Tuning a nanobody against AbiEi

The target is the abortive infection protein AbiEi from Bifidobacterium longum, possibly just one domain of it: MRKVADNRFAIGLASAITMFGHTVRVYDLERTICDLFRSRSTVDPQDLQSAFQNYMRSAHTDLVKLMNYAHEFRLVNVMRPYLEAVMPA

The starting binder is a nanobody: QVQLVETGGGLVQPGGSLKLSCAASGSTSRISFMGWYRQAPGKQRELVATMFKTYPITSEDSVKGRFTISRDNAKNTVYLQMNSLKPEDTAVYYCNAIIDTDDDLSYWGQGTQVTVSS

Predicted starting complex, target first:
Amino acid sequence: MRKVADNRFAIGLASAITMFGHTVRVYDLERTICDLFRSRSTVDPQDLQSAFQNYMRSAHTDLVKLMNYAHEFRLVNVMRPYLEAVMPA
Amino acid sequence: QVQLVETGGGLVQPGGSLKLSCAASGSTSRISFMGWYRQAPGKQRELVATMFKTYPITSEDSVKGRFTISRDNAKNTVYLQMNSLKPEDTAVYYCNAIIDTDDDLSYWGQGTQVTVSS
């Protein structure tokens, strides 16, 4: 018997338009980062750190959104050392 | 184990200012994040600003430079300076502290009402 509802499924769900005008649903960057941390046991730690660093250096970073998602997924303290590594002392 | 006491809410006119304070007491050495959420009627609670070590993290889309979070480490207190207040800033503002644990244990203050009305 599978779990019928997970109210976190829609966190970060956004819309994008294909080149033919069709609307599709994709996760935003902040949800994608959270999903990498949720699967961290299967991801090389250096790849995880590089992905986070690339996100933090991008022009589209939304830290409040990221932290809201992290709080919902209980990832705040998992992310903390990665934040420390990219923020100035 | 952490107690949070909020002060500074109230009724103000549009364009006005308020400064919220949140003092933490108890086992405060393990606080990893400390800051402010708000919840307007009929809406979900949202992060407004939080202090991570010396770095403020503030919502650019919602408050657009009008709110500044700061911390007095000697008092274990964070402040939210709110300027150019708008009616859409009306909400209960909650202090939140996240403890350095593997389950993101957090503590919440009682909430302080901020009402911006002409």

The site combines a hydrophobic patch (target Leu63, Val64, Met67, Val76, Leu83 and Met87) with polar Asn77 and charged Arg80 and Glu84. All structures and binding effects here, however plausible, are computed rather than measured.

Each trial modifies the parent sequence, meaning the best design so far. Replaced residues belong to the binder, and the residues they touch belong to the target. Numbering is sequential along each chain, not an antibody scheme.

Trial 1. Does aspartate in place of Tyr55, with threonine in place of Ile99, improve predicted binding? Tyr55, in CDR2, rests on Met87 and Pro88 and hydrogen-bonds to the latter's backbone. Ile99, in CDR3, bonds through its backbone to Asn77.

Result: No, a large regression, with no reliable pose. A small carboxylate probably substitutes poorly for a ring on this nonpolar surface, though either replacement could be responsible.

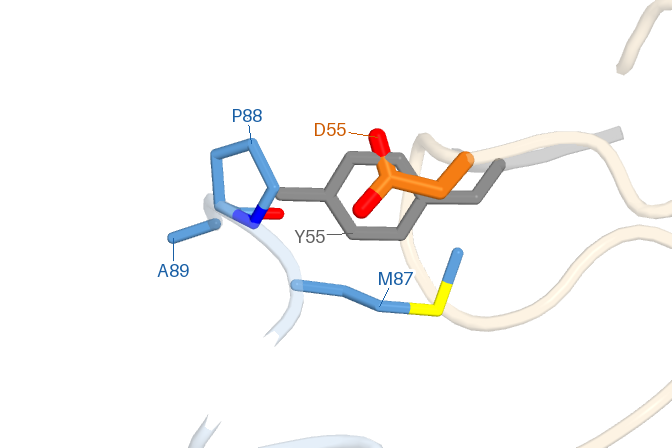
Aspartate in place of Tyr55 near Met87 and Pro88, with the old side chain gray, the new orange and target residues blue. Only one of the repeated predictions is pictured each time, with dashes for its possible hydrogen bonds; some don't hold up in repeat predictions, and the text doesn't count them.

Trial 2. True or false: aspartate in place of Ser32 (CDR1), with glutamate in place of Ile99, changes predicted binding very little. Both original residues hydrogen-bond to Asn77.

Result: True, and the parent stays. Asp32 forms a salt bridge with Arg80, and Glu99's backbone bonds there too. Lost contacts, including binder Phe33's with Leu83, may cancel the gain.

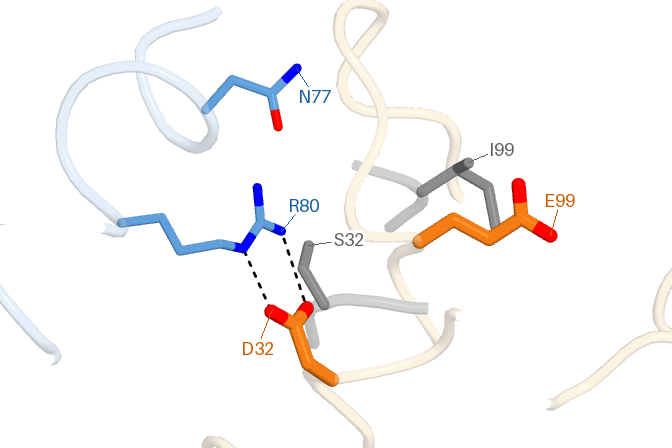
Aspartate and glutamate at 32 and 99, with Asn77 and Arg80.

Trial 3. Is arginine in place of Lys53, with glycine in place of Tyr55, predicted to be enhancing, neutral or detrimental? These CDR2 residues lie against Glu84 and the Met87–Pro88 pair, respectively.

Result: Detrimental. Neither new residue holds a contact, and binder Ile57 leaves Leu63 and Val64. Glycine may cost both packing and loop rigidity.

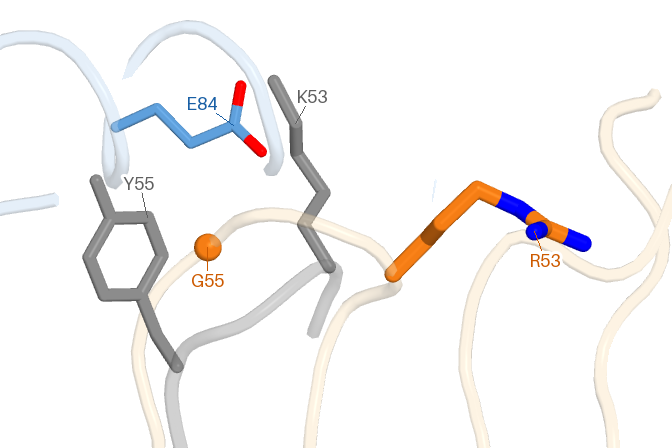
Arginine and glycine at 53 and 55, with Glu84.

Trial 4. Does arginine in place of Thr54, with valine in place of Pro56, improve predicted binding? Neither original CDR2 residue touches the target consistently.

Result: Yes, an improvement, and this becomes the parent sequence. Arg54 reaches Ala89 and Val56 grazes Met87. Binder Tyr55 gains Glu84 but loses its hydrogen bond, while Ile57 trades Val64 for Met67. Longer reach or a loop freed from proline could explain the gain.

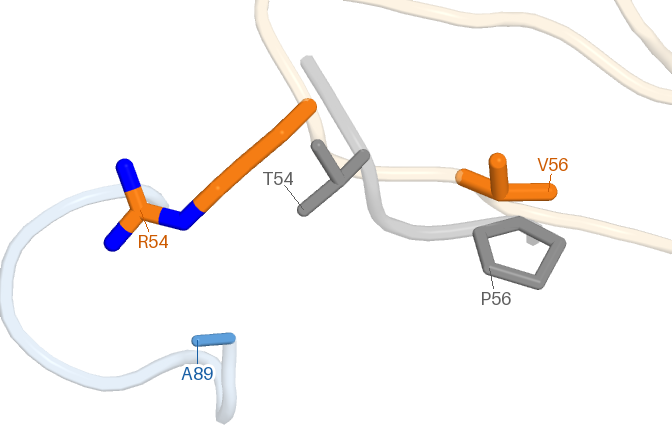
Arginine and valine at 54 and 56, with Ala89.

Trial 5. True or false: glutamate in place of Phe33, with leucine in place of Arg54, changes predicted binding very little. Phe33, in CDR1, nestles against Met67, Val76 and Arg80, while Arg54 touches Ala89.

Result: False; binding deteriorates sharply, and no convincing complex emerges. Burying a charge against methionine and valine is a likely cause.

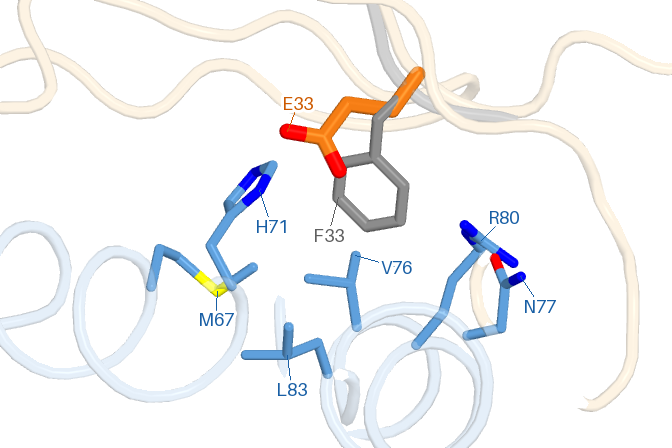
Glutamate at 33, with Met67, Val76 and Arg80.

Trial 6. Are phenylalanine in place of Asp100, methionine in place of Thr101, and tyrosines in place of Asp104 and Ser106 together predicted to be enhancing, neutral or detrimental? In CDR3, Asp100 pairs with Arg80, Thr101's backbone bonds to Asn77, and Ser106 brushes His71. Asp104 hydrogen-bonds to Asn77 and the backbone of Leu75, Val76 and Asn77.

Result: Detrimental. The binder docks differently, with all three new rings contacting Leu29 and Met101 making no lasting contact. Removing the polar anchors probably releases the original pose.

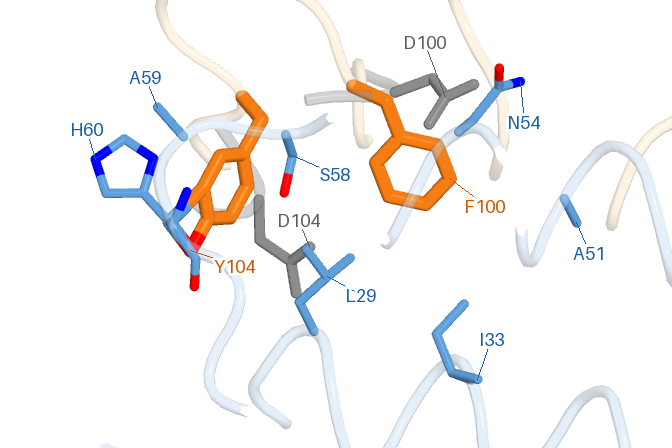
Phenylalanine and tyrosine at 100 and 104, with Leu29, Asn54 and Ser58.

Trial 7. Do alanines in place of Tyr55 and Val56, phenylalanine in place of Ile98 and asparagine in place of Asp103 improve predicted binding? Tyr55 covers Glu84 and Met87, which Val56 grazes. In CDR3, Ile98 meets Val76 and Asp103's backbone bonds to Arg74.

Result: No, a severe regression, leaving the pose uncertain. Stripping CDR2 of packing surface or crowding Val76 could each contribute.

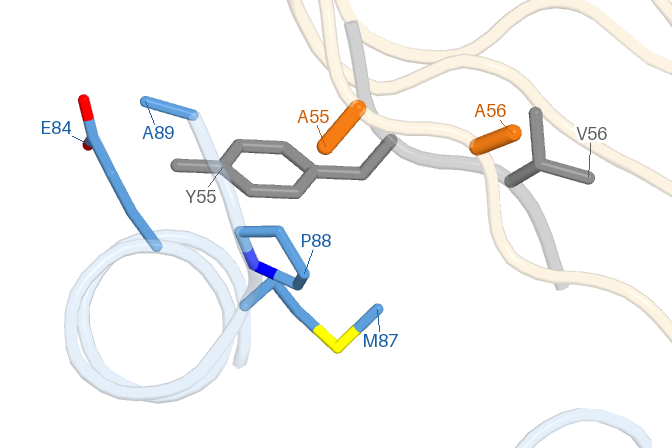
Alanines at 55 and 56, with Glu84, Met87 and Pro88.

Trial 8. True or false: methionine in place of Phe52, with glutamate in place of Asp103, changes predicted binding very little. Phe52, in CDR2, spans Arg80, Leu83, Glu84 and Met87, while Asp103 bonds to Arg74.

Result: False; binding deteriorates greatly. Met52 misses Met87, Glu103 only skims Arg74, and binder Lys53 stops packing against Glu84. The flexible methionine may give up the ring's coverage with little in return.

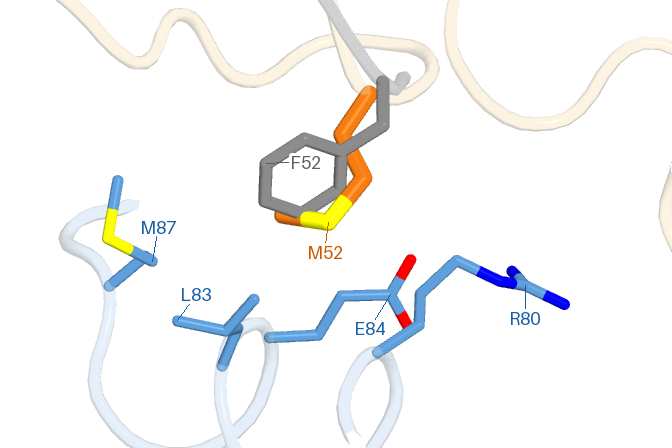
Methionine at 52, with Arg80, Leu83, Glu84 and Met87.

Trial 9. Is tyrosine in place of Lys53, with histidine in place of Thr101, predicted to be enhancing, neutral or detrimental? Lys53 forms a salt bridge with Glu84, though close to positive Arg80. Thr101's backbone bonds to Asn77.

Result: Detrimental. Tyr53 and His101 merely brush Glu84 and Asn77, respectively. Two polar links lost without compensation probably account for it.

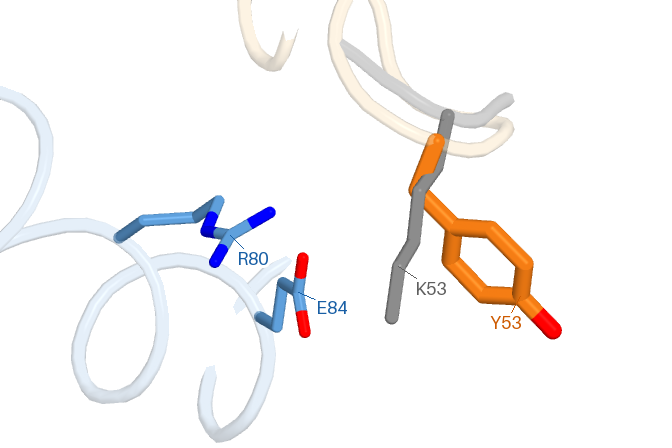
Tyrosine at 53, with Arg80 and Glu84.

Trial 10. Do valine in place of Phe52, methionine in place of Ile57, and tyrosines in place of Arg54 and Thr101 improve predicted binding? Phe52 spans its four partners, Ile57 lies on Leu63 and Met67, Arg54 touches Ala89, and Thr101 bonds to Asn77.

Result: No, a large regression, without a dependable pose. Four contacts are disturbed together, so none can be singled out.

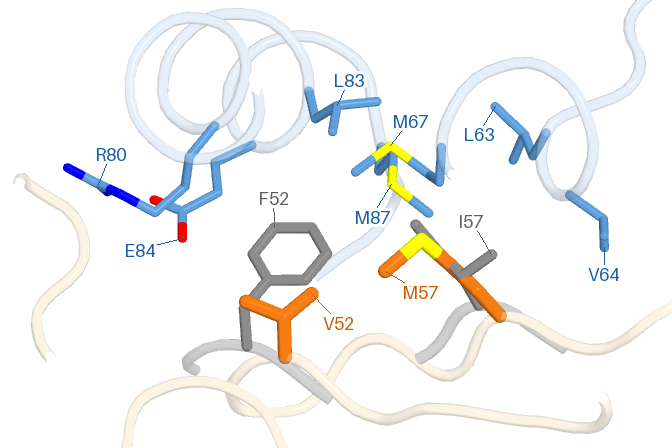
Valine and methionine at 52 and 57, with Leu63, Met67, Leu83 and Met87.

Trial 11. True or false: arginine in place of Ser32, with tyrosine in place of Ser59, changes predicted binding very little. Ser32 bonds to Asn77, and Ser59, in CDR2, sits against Val64.

Result: False; binding deteriorates steeply, and the binder cannot be placed with confidence. Arg32 may repel target Arg80, or Tyr59 may lack room.

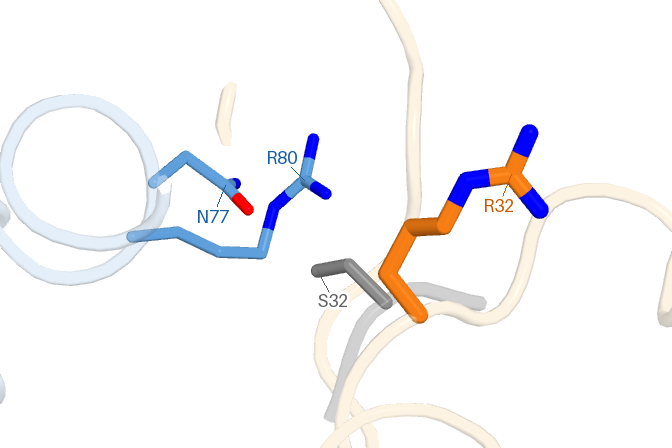
Arginine at 32, with Asn77 and Arg80.

Trial 12. Is leucine in place of Phe52, with serine in place of Thr101, predicted to be enhancing, neutral or detrimental? Phe52 covers Arg80, Leu83, Glu84 and Met87, while Thr101 bonds to Asn77.

Result: Strongly detrimental. Ser101 preserves the backbone bond, but Leu52 loses Leu83 and Met87. The likelier cause is hydrophobic packing that nothing else restores.

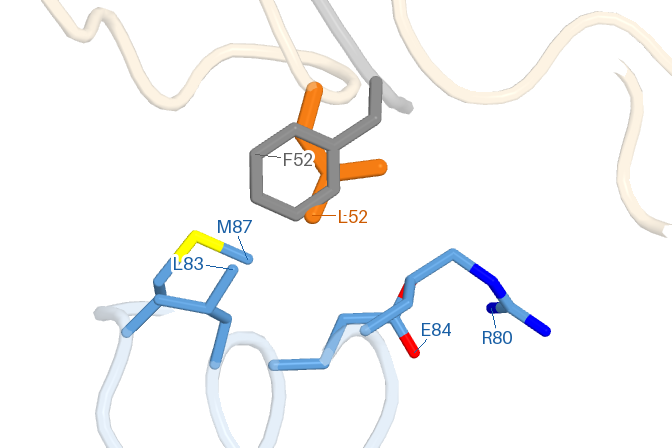
Leucine at 52, with Arg80, Leu83, Glu84 and Met87.

Trial 13. Do serine in place of Arg54, arginine in place of Tyr55, lysine in place of Ile57 and threonine in place of Ile99 improve predicted binding? In order, the originals contact Ala89, Glu84 with Met87, Leu63 with Met67, and Asn77.

Result: No, a major regression, with no trustworthy pose. Charged side chains probably suit the hydrophobic patch poorly.

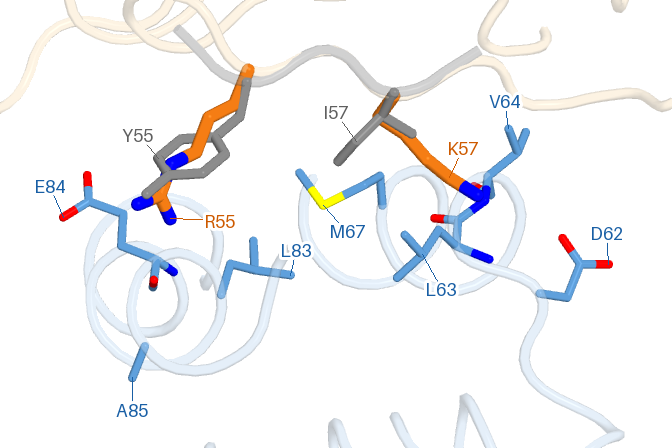
Arginine and lysine at 55 and 57, with Leu63, Met67 and Glu84.

Trial 14. True or false: threonine in place of Phe52, arginine in place of Lys53, isoleucine in place of Thr58 and leucine in place of Ile99 together change predicted binding very little. Phe52 spans Arg80, Leu83, Glu84 and Met87, and Lys53 pairs with Glu84. Thr58, in CDR2, grazes Val64, and Ile99 bonds to Asn77.

Result: False; binding improves, and this becomes the parent sequence. Ile58 settles among Leu63, Val64, Met67 and Leu83, while Thr52 touches Arg80 and hydrogen-bonds to Glu84. Binder Arg54 and Val56 now meet Glu84, and Val56 also packs against Met87. Arg53 has no stable partner, and Leu99 keeps the backbone bond. Ile58 plausibly takes over the hydrophobic work, letting position 52 turn polar, though no replacement is tested alone.

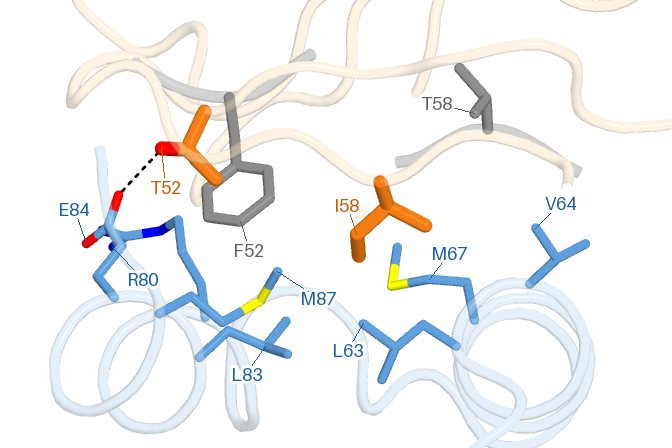
Threonine and isoleucine at 52 and 58, with Leu63, Val64, Met67, Leu83 and Glu84.

Trial 15. Are asparagine in place of Ser32, leucine in place of Ile57, serine in place of Asp100 and glutamate in place of Asp102 predicted to be enhancing, neutral or detrimental? Ser32 and Asp100 both contact Asn77 and Arg80, with Asp100 supplying a salt bridge. Ile57 now just brushes Met87, and Asp102 brushes Arg74.

Result: Strongly detrimental. Asn32 and Leu57 retain their contacts, Glu102 loses its faint one, and Ser100 only grazes Asn77. The missing salt bridge is the leading suspect.

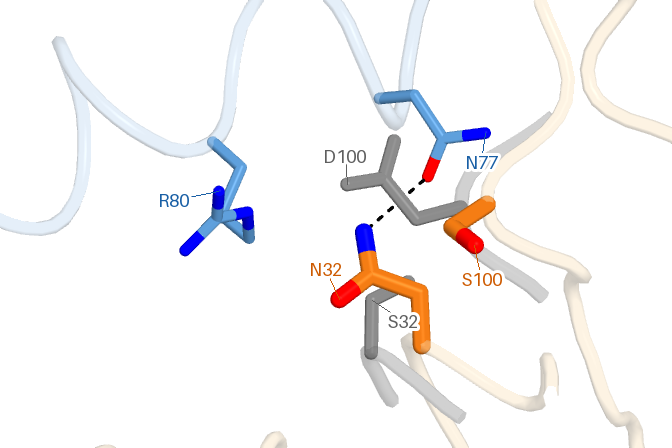
Asparagine and serine at 32 and 100, with Asn77 and Arg80.

Trial 16. Does leucine in place of Thr52, with lysine in place of Arg54, improve predicted binding? Both originals contact Glu84, and Thr52 also touches Arg80.

Result: No, a large regression. Leu52 reaches Leu83 but cannot make threonine's hydrogen bond, Lys54 loses contact, and binder Val56 leaves Glu84 and Met87. The network around Glu84 seems to unravel, although binder Arg53 now touches it.

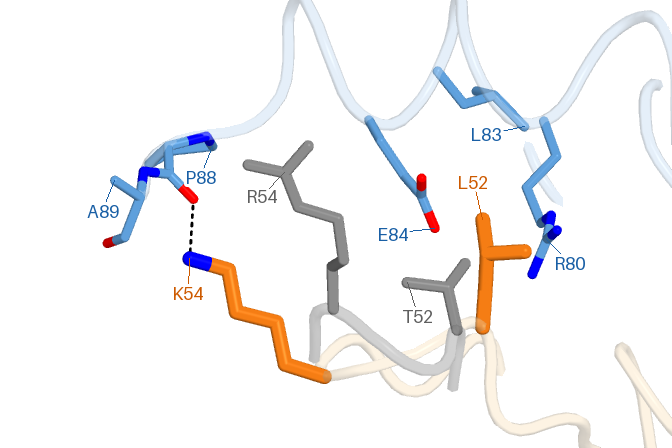
Leucine and lysine at 52 and 54, with Arg80, Leu83 and Glu84.

Trial 17. True or false: threonine in place of Phe33, with tyrosine in place of Asp104, changes predicted binding very little. Phe33 lies against Met67, Val76 and Arg80, while Asp104 grips the Leu75–Asn77 loop.

Result: False; binding deteriorates markedly. The pose changes, with Thr33 on Leu63 and Tyr104 on Met67 and Leu83. As in trial 6, tyrosine probably cannot reproduce the carboxylate's hydrogen bonds, and Phe33's ring is gone too.

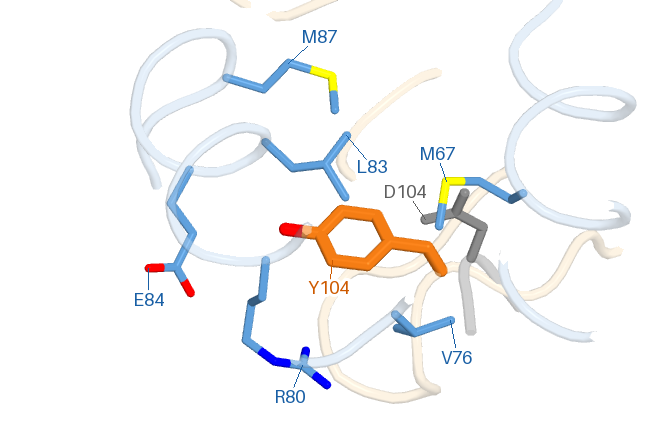
Tyrosine at 104, with Met67, Val76 and Leu83.

The best design comes from trial 14 and also carries the replacements from trial 4. It is predicted to bind far better than the start, with moderate confidence in its interface: QVQLVETGGGLVQPGGSLKLSCAASGSTSRISFMGWYRQAPGKQRELVATMTRRYVIISEDSVKGRFTISRDNAKNTVYLQMNSLKPEDTAVYYCNAILDTDDDLSYWGQGTQVTVSS

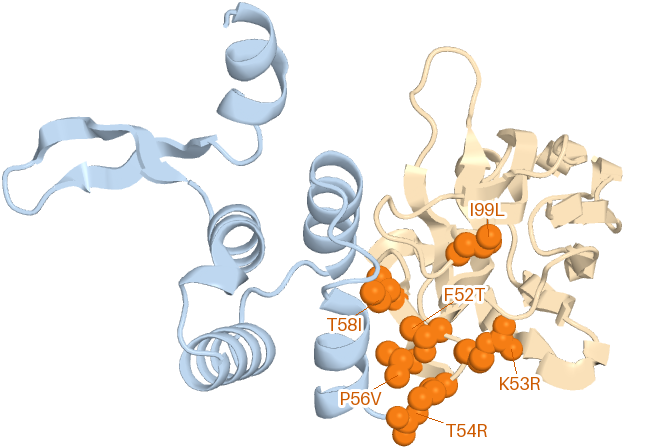
The final complex, with the target pale blue, the binder pale orange and changed side chains as orange spheres.

The predictions favor hydrophobic packing flanked by polar anchors. On the binder, they favor an aromatic ring at 33 against Met67 and Val76, and a branched hydrophobic residue at 58 among Leu63, Val64, Met67 and Leu83. Aspartate at 100 pairs with Arg80, aspartate at 104 holds the Leu75–Asn77 backbone, and a small polar residue at 32 meets Asn77. Around Glu84, they favor threonine at 52 (when accompanied by Ile58), arginine at 54 and valine at 56.

They disfavor charges on the hydrophobic patch, arginine at 32, bulky rings in place of the anchoring aspartates, and methionine, leucine or valine at 52. Every variant lacking Tyr55 also fares worse. Because replacements always come in groups, these preferences remain inferences.